How does a small helical protein hold a surface that mixes exposed methionines and prolines with polar and charged groups? Nonpolar side chains favor burial, while polar ones need a partner to replace the water they lose. Here the target is a PhnB-like domain-containing protein from Siphonobacter, and the binder is a 94-residue minibinder.

Target sequence: MAQIKAYLMFGGNCLEAMTFYKQCFGGEFDCMTYENSPMPIPDDVRSKIMHSRLKNHSLELMAADDVQHKSVHSGNMVTLNITCGSQEEIKRIFKGLSQGGRVTMPLQDTFWGSKFGTLTDKYGIKWMLNCD

Starting binder: SQDYKGVAMDELDDGFADELNEILRRTFRKHLRRRGISLDELDADMDELQRELDAAKTKEDKVLLLLGAQSRLFAKFDFSSKQMREFNEDFRNQ

In silico complex, binder last:
Amino acid sequence: MAQIKAYLMFGGNCLEAMTFYKQCFGGEFDCMTYENSPMPIPDDVRSKIMHSRLKNHSLELMAADDVQHKSVHSGNMVTLNITCGSQEEIKRIFKGLSQGGRVTMPLQDTFWGSKFGTLTDKYGIKWMLNCD
Amino acid sequence: SQDYKGVAMDELDDGFADELNEILRRTFRKHLRRRGISLDELDADMDELQRELDAAKTKEDKVLLLLGAQSRLFAKFDFSSKQMREFNEDFRNQ
């Protein structure tokens, strides 16, 4: 069965961002910098993240620093959705992700009985959270 | 430009990118074969990388292409931290 997984690209702050997401979501974080690659490594690339993964029982997030482009832009086409298992969880994660970012729709009850909210985090990633 | 393994960027010979691309392909083929993953997609990706390397104008651009390709292939084929470390060791031993 096919699956979709998010892979986030950053311009040099992947480690900071994924550490922040670990604080928000919990889980195990693994990464490798470019300095561990056996290939020639420019000095300004050495500490950047070649590949990383944050995983817990319910979610997986992968990310790296892009070394081929001069800048990275978040755009407006994609929003990542998190379905939370409880109202305590959605409130906690929403508060955490919004730190330093911008709430675009405050967490609120929907007419069909779920809780829903949206935000852009401080790294420019757009999120929507829901809880039945 | 900055050194790697004690070699300045301008000291890399003109064939360095082709050599590294071949080692990269060989090492990925070894790891994917052990996992029972078809090599067709990898081989297509490595052929495209070779075309990009052939078109690149500077040694630095070629290095960034190779590093970016390694990063993308680790992601595409779902390498763990342990698998990435094993990959890099195998790569060094080529």
């Amino acid at each position: 069965m096919a699956q979709i997984k998010a892979y986030l690209m950053f311009g040099g702050n992947c480690l900071e961002a994924m550490t922040f997401y670990k604080q928000c979501f919990g889980g195990e974080f693994d990464c490798m910098t470019y300095e561990n690659s056996p290939m020639p490594i420019p000095d300004d690339v050495r500490s950047k993240i070649m590949h990383s993964r944050l995983k817990n029982h319910s979610l997986e997030l992968m990310a790296a620093d892009d070394v081929q482009h001069k800048s990275v832009h978040s755009g407006n086409m994609v929003t990542l959705n998190i379905t939370c298992g409880s109202q305590e969880e959605i409130k906690r994660i929403f508060k955490g992700l919004s730190q330093g970012g911008r709430v675009t729709m405050p967490l609120q009850d929907t007419f069909w009985g779920s809780k829903f909210g949206t935000l852009t985090d401080k790294y420019g990633i757009k999120w929507m959270l829901n809880c039945d | 430009s900055q050194d790697y393994k004690g070699v300045a960027m301008d000291e890399l010979d003109d064939g360095f990118a082709d050599e590294l691309n071949e080692i990269l392909r060989r090492t990925f083929r070894k790891h994917l074969r052990r996992r029972g993953i078809s090599l067709d997609e990898l081989d297509a990706d490595m052929d495209e990388l070779q075309r990009e390397l052939d078109a690149a104008k500077t040694k630095e651009d070629k290095v960034l292409l190779l590093l970016g390709a390694q990063s993308r292939l680790f992601a595409k084929f779902d390498f763990s931290s342990k698998q990435m470390r094993e990959f890099n060791e195998d790569f060094r031993n080529q």

All structures are models, and every verdict on binding is predicted from them rather than measured. The site includes a target loop from Ser37 to Pro42 and nearby strands bearing Tyr7 and Met50. Each round changes the binder and compares the result with the parent sequence, the best design up to that point.

## Round 1

Binder Tyr4 changes to Trp, Leu53 to Ile and Val63 to Met. Tyr4 grazes target Ile41, Leu53 lies off the interface, and Val63 rests against target Pro40 and Pro42.

The variant comes out behind in the prediction. Trp4 covers target Pro40 through Pro42 and Met63 reaches Met39 and Pro40, but binder Leu12 and Leu20 lose Pro40. The new contacts may simply displace useful ones.

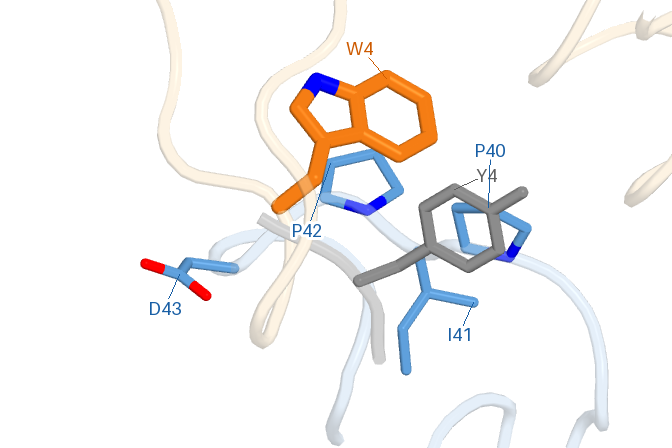
Tyr4 to Trp near target Pro40 to Asp43, with the old binder overlaid on the new pose, the old side chain gray, the new one orange and target residues blue. These views use one predicted model apiece and draw its polar contacts as dashes; the text follows the consensus of the predictions, so the two can differ.

## Round 2

Binder Ala75, which sits in helix 3 against target Tyr7, changes to Val.

This is predicted to be deleterious. Val75 still meets Tyr7, but binder Leu67 loses target Ile41, and binder Asp78 its salt bridge to Arg53. A branched side chain may nudge the helix out of place.

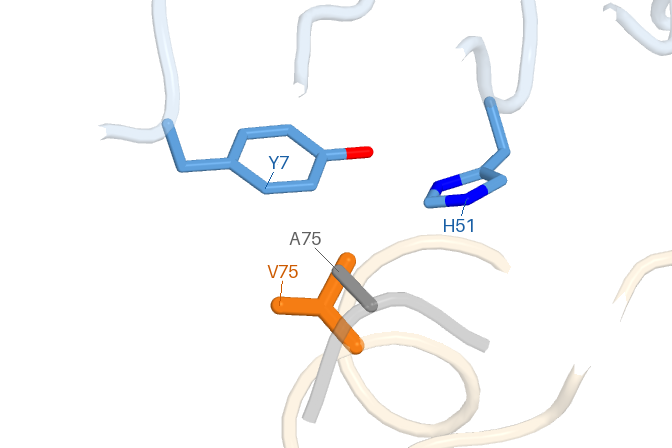
Ala75 to Val beside target Tyr7 and His51.

## Round 3

Binder Leu20 changes to Val, Leu24 to Ile and Arg72 to Ser. The helix 1 leucines touch target Pro40 and Met39 respectively, and Arg72 hydrogen-bonds to target Gln68.

The prediction puts this variant behind. Val20 shifts to Met39, Ile24 only brushes it, and Ser72 finds no partner. Binder Leu66 also loses Met39, so thinner packing and the missing hydrogen bond could both contribute.

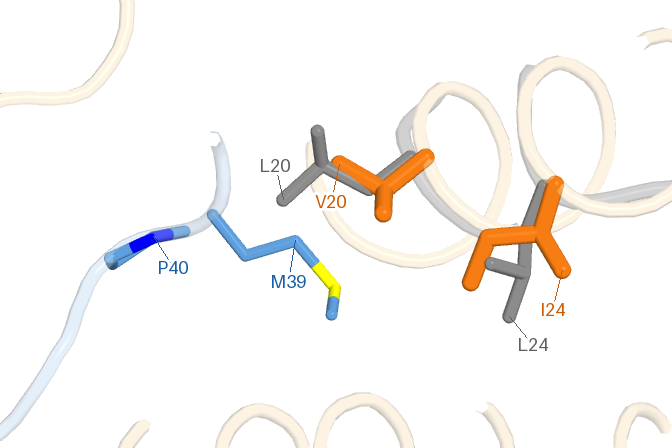
Leu20 to Val and Leu24 to Ile near target Met39 and Pro40.

## Round 4

Binder Leu24 changes to Asn, Arg85 to Pro and Phe91 to Ser. Leu24 touches target Met39, while in helix 4 Arg85 touches target Met32 and Phe91 covers Pro38 and Met39.

The set is predicted to be neutral, and the parent sequence stays. Those contacts largely vanish, while binder Lys5 gains target Pro42, Asp43 and Asp44. Either the gains compensate or the old contacts matter little.

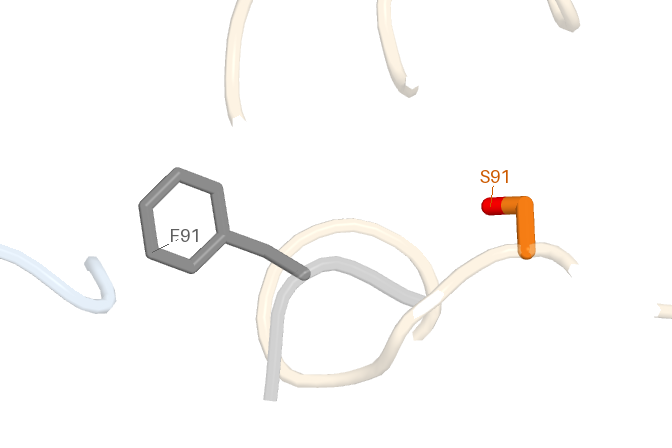
Phe91 to Ser, with the old binder overlaid on the new pose and no target residue close enough to draw.

## Round 5

Binder Tyr4 changes to Trp, Glu52 to Gln and Glu60 to Arg. Tyr4 skims target Ile41, and neither glutamate has a lasting partner.

The variant comes out ahead in the prediction and becomes the parent sequence. Trp4 lies against target Met39 and Pro40, Gln52 stays free, and Arg60 forms a salt bridge with target Asp44. Replacing an acid with a base near that aspartate plausibly helps, though no change is isolated here.

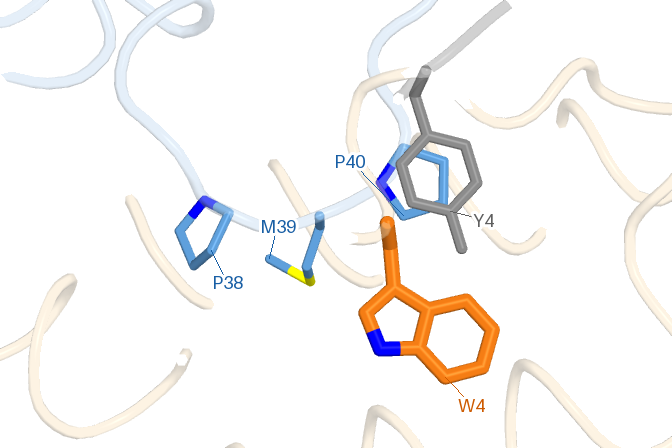
Tyr4 to Trp near target Pro38, Met39 and Pro40, with the old binder overlaid on the new pose.

## Round 6

Binder Leu64 changes to Phe, Asp78 to Glu and Met84 to Gln. Leu64 touches target Val67, Asp78 pairs with target Arg53 near the like-charged Glu60, and Met84 contacts target Met32 and His51.

The combination is predicted to be strongly deleterious. The model cannot place the binder reliably, so crowding by Phe64 or lost nonpolar packing at Gln84 remain guesses.

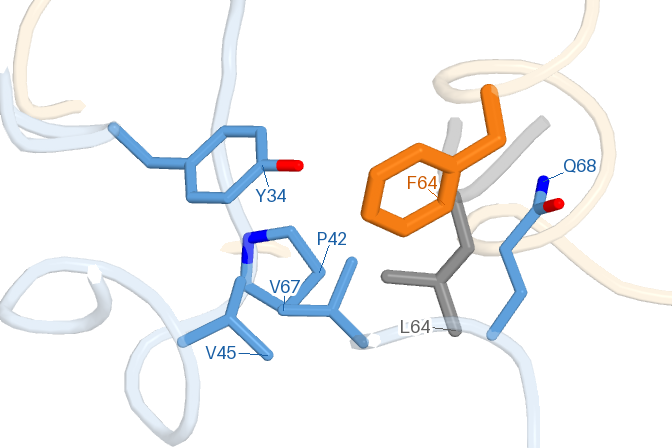
Leu64 to Phe among target Tyr34, Pro42, Val45, Val67 and Gln68.

## Round 7

Binder Leu12, a loop residue leaning on target Pro40, changes to Asp.

The design falls behind in the prediction. Asp12 makes no lasting contact, probably because a carboxylate prefers water to a nonpolar proline ring.

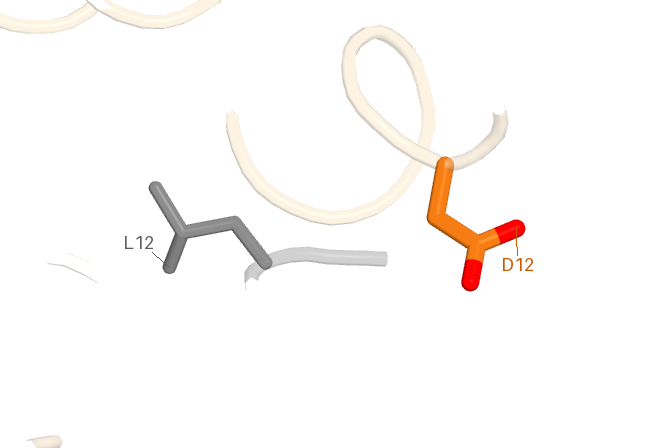
Leu12 to Asp, with the old binder overlaid on the new pose and no target residue near enough to show.

## Round 8

Binder Lys5 changes to Arg, Val63 to Thr and Leu65 to Tyr. Lys5 hydrogen-bonds to the backbone of target Glu35, Val63 touches Pro40 and Pro42, and Leu65 brushes Gln68.

Together they are predicted to be deleterious. Tyr65 settles against target Gln68, but Arg5 loses its partner, and both Thr63 and binder Leu12 lose Pro40. Uncovering that proline may be part of the cost.

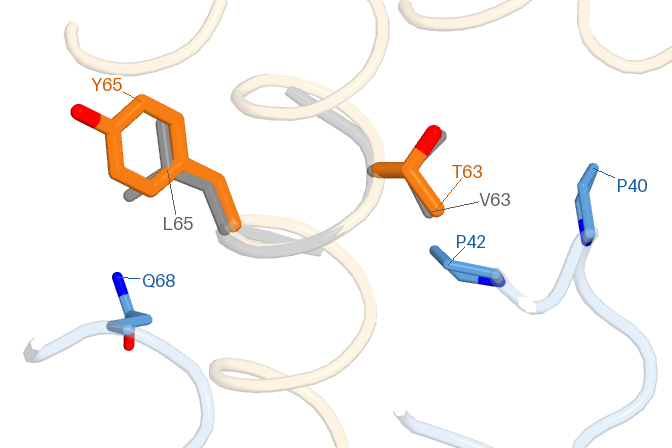
Val63 to Thr and Leu65 to Tyr near target Pro40, Pro42 and Gln68.

## Round 9

Binder Arg60 changes to Trp, Val63 to Phe and Leu64 to Val. These helix 3 residues engage, respectively, target Asp44, the Pro40 and Pro42 pair, and Val67.

The variant comes out far behind in the prediction, with no trustworthy docked arrangement. Trp cannot form the salt bridge, and rigid Phe may crowd the prolines, but the causes cannot be separated.

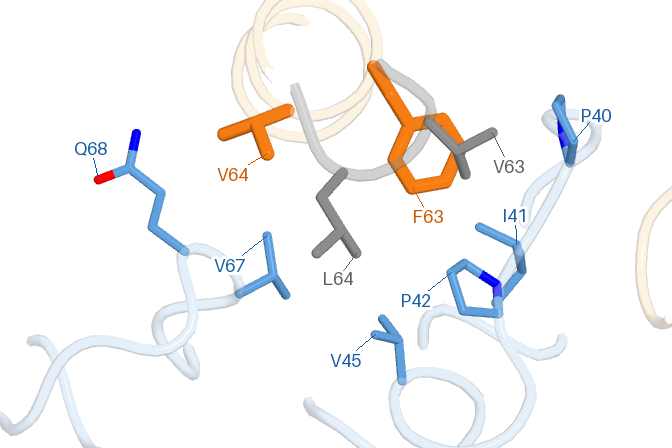
Val63 to Phe and Leu64 to Val near target Pro40 to Pro42, Val45, Val67 and Gln68.

## Round 10

Binder Gly68 changes to His, Ser71 to Tyr and Ala75 to Leu. Gly68 skims target Val67 and Gln68, Ser71 nestles against target Tyr34 and Met50 and hydrogen-bonds to the Met50 backbone, and Ala75 touches Tyr7.

The predicted effect is strongly deleterious. His68 bonds to target Gln68, and Tyr71 and Leu75 meet Tyr7. However, Ser71's hydrogen bond disappears, as do those from binder Gln70 to Ser37 and binder Arg72 to Gln68. The added bulk probably keeps helix 3 from seating closely.

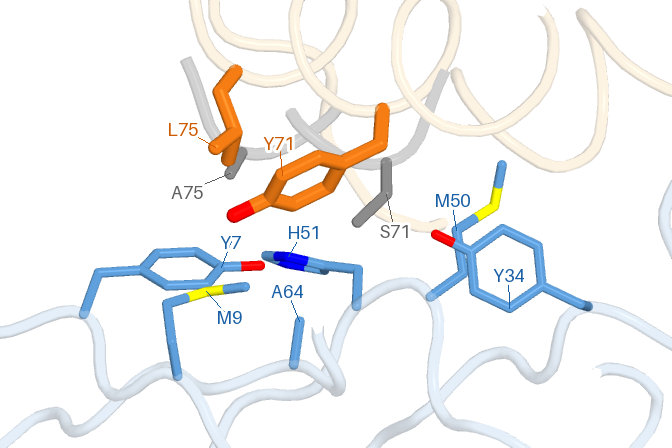
Ser71 to Tyr and Ala75 to Leu near target Tyr7, Tyr34 and Met50.

## Round 11

Binder Asp3 changes to Phe, Gly68 to Leu and Ala75 to Tyr. Asp3 is free of the target, Gly68 lightly meets target Val67 and Gln68, and Ala75 faces Tyr7.

This design lands far behind in the prediction. Phe3 stays free, Leu68 contacts target Gln68, and Tyr75 reaches Tyr7 and Met62. Binder Arg72 again loses its hydrogen bond, consistent with limited room along this helix face.

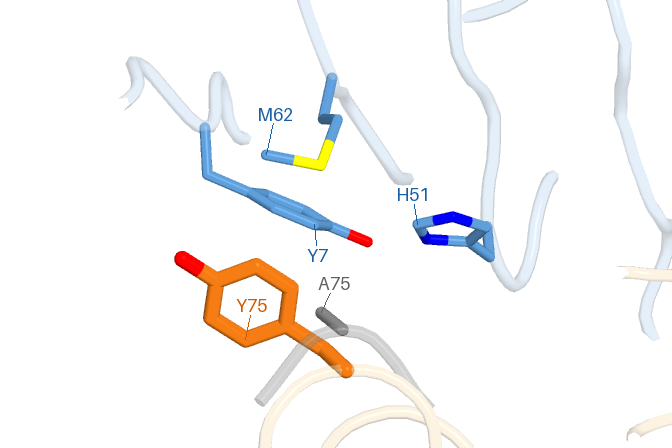
Ala75 to Tyr beside target Tyr7, His51 and Met62.

## Round 12

Binder Trp4, which covers target Met39 and Pro40, changes back to Tyr.

The swap is predicted to be neutral, so Trp4 stays. Tyr4 covers the same residues and adds a backbone hydrogen bond with target Pro38. Either ring seems adequate, suggesting that round 5's gain comes from Arg60, Gln52 or both.

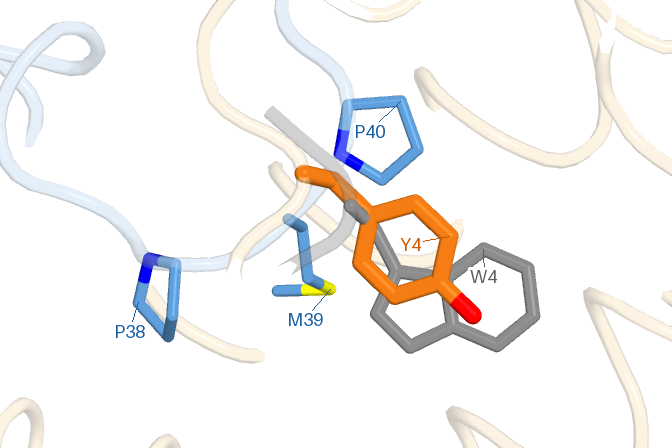
Trp4 to Tyr near target Pro38, Met39 and Pro40.

## Round 13

Binder Gln70 changes to Val. The glutamine hydrogen-bonds to target Ser37 while lying against Met39 and Met50.

In the prediction, the variant comes out behind. Val70 keeps only Met50, apparently lacking the reach for Met39 and the polar tip for Ser37.

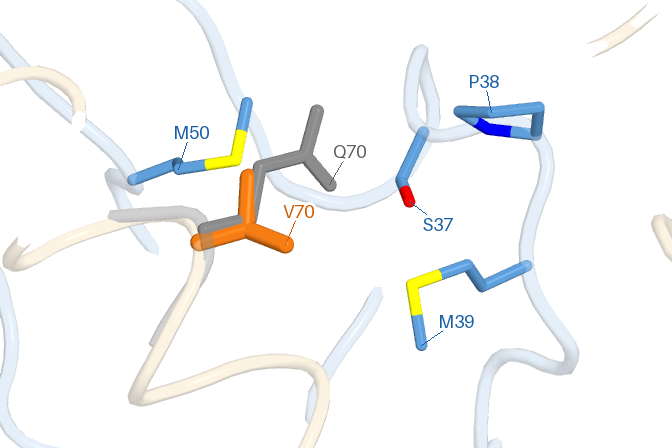
Gln70 to Val near target Ser37, Pro38, Met39 and Met50.

## Round 14

Binder Gln70 changes to Asp, Ala75 to Val and Asn88 to Ser. Gln70 engages target Ser37, Met39 and Met50, Ala75 touches Tyr7, and Asn88 contacts Pro38 and bonds to the Asn36 backbone.

These changes are predicted to be severely deleterious, and the binder's placement becomes uncertain. Val75 is already unfavorable alone, and a short acid between methionines may add to the penalty.

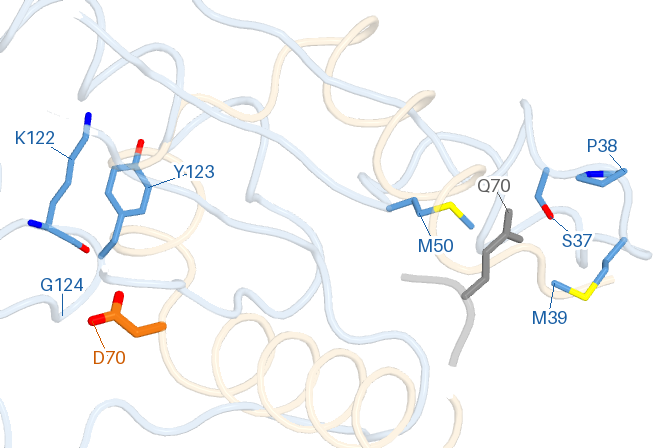
Gln70 to Asp near target Ser37, Pro38, Met39 and Met50, with the variant overlaid on the earlier design's pose.

## Round 15

Binder Gly6, a loop residue with no lasting target contact, changes to Asn.

The change is predicted to be beneficial and enters the parent sequence. Asn6 also stays clear of the target, so contacts do not explain the gain. Replacing a flexible glycine might steady the loop.

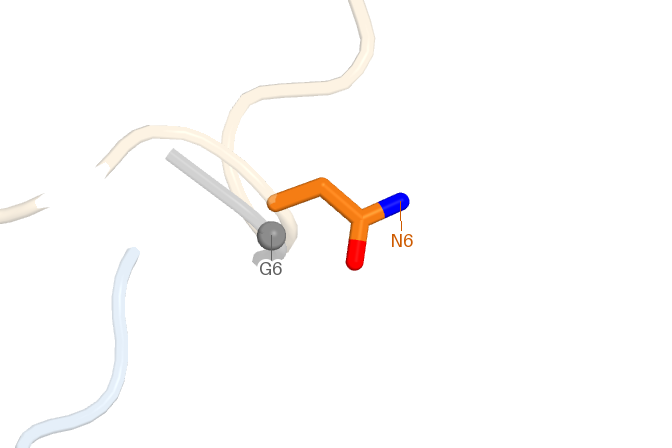
Gly6 to Asn, with no target residue close enough to draw.

## Round 16

Binder Gln70, bonded to target Ser37 and flanked by Met39 and Met50, changes to Glu.

The prediction places this variant behind. Glu70 keeps the same contacts in nearly the same shape, so the likely cost is stripping water from a charge that gains no salt bridge.

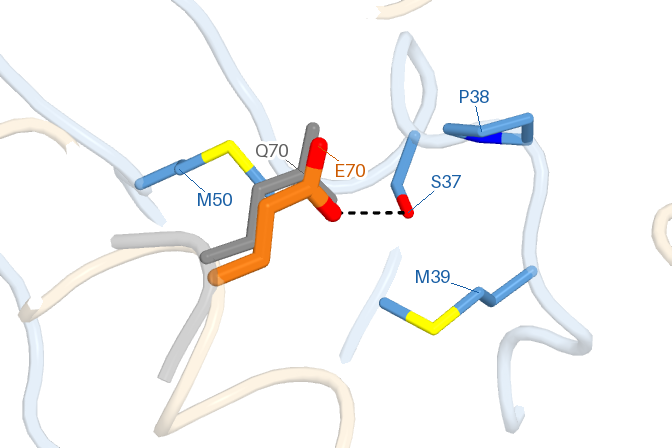
Gln70 to Glu near target Ser37, Pro38, Met39 and Met50.

## Round 17

Binder Met9 changes to Ile, His31 to Asn and Val63 to Met. Met9 touches target Pro42, His31 lies off the interface, and Val63 meets target Pro40 and Pro42.

The variant comes out ahead in the prediction and is the new parent sequence. Ile9 moves to target Pro40, Met63 covers Met39 and Pro40, and Asn31 stays free. Binder Leu20 loses Pro40, but unlike in round 1, binder Leu12 keeps it. Met63 appears in both rounds, so its value may depend on its neighbors.

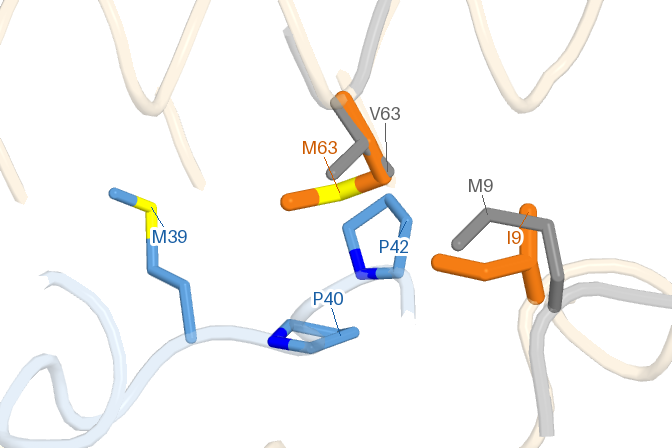
Val63 to Met and Met9 to Ile near target Met39, Pro40 and Pro42.

## Round 18

Binder Ile9 changes to Phe, Ser71 to Ile and Asp78 to Phe. Ile9 touches target Pro40, Ser71 fits against Tyr34 and Met50, and Asp78 now only sits near the like-charged target Glu60.

The design comes out far behind in the prediction, without a dependable bound structure. Ile71 adds bulk and lacks serine's hydroxyl, a plausible cause, although either phenylalanine could contribute.

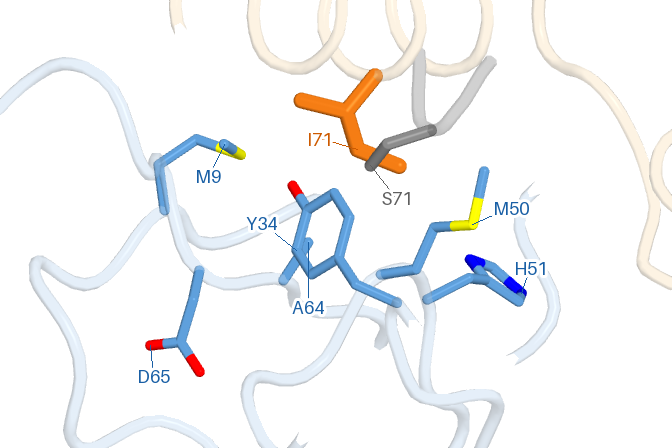
Ser71 to Ile near target Tyr34, Met50, His51 and Ala64.

## The resulting design

The best design is that of round 17, which is confidently modelled and comes out far ahead of the start in the prediction. It carries Tyr4 to Trp, Gly6 to Asn, Met9 to Ile, His31 to Asn, Glu52 to Gln, Glu60 to Arg and Val63 to Met.

Final binder: SQDWKNVAIDELDDGFADELNEILRRTFRKNLRRRGISLDELDADMDELQRQLDAAKTKRDKMLLLLGAQSRLFAKFDFSSKQMREFNEDFRNQ

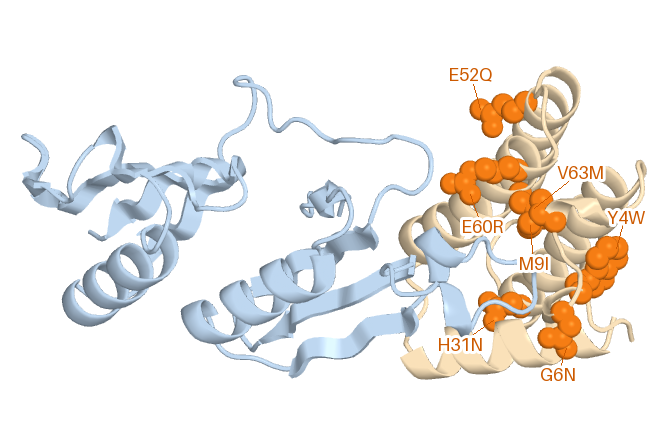
The final complex, with the target pale blue, the binder pale orange and side chains that differ from the start as orange spheres.

The predictions favor nonpolar cover for target Met39 and Pro40, supplied by Trp or Tyr at binder position 4 together with Ile9, Leu12, Met63, Leu66 and Leu67. Binder helix 3 carries much of the interface. It appears to need a neutral, polar Gln70 that reaches target Ser37, and a small Ala75 against target Tyr7. Small Gly68 and Ser71, and Arg60 opposite target Asp44, also look favorable, though they are tested only in combinations. Binder Leu24, Arg85 and Phe91 seem more tolerant.

The models argue against acids at binder positions 12 and 70, and against enlarging positions 68, 71 and 75, where new contacts tend to come at the expense of existing polar interactions.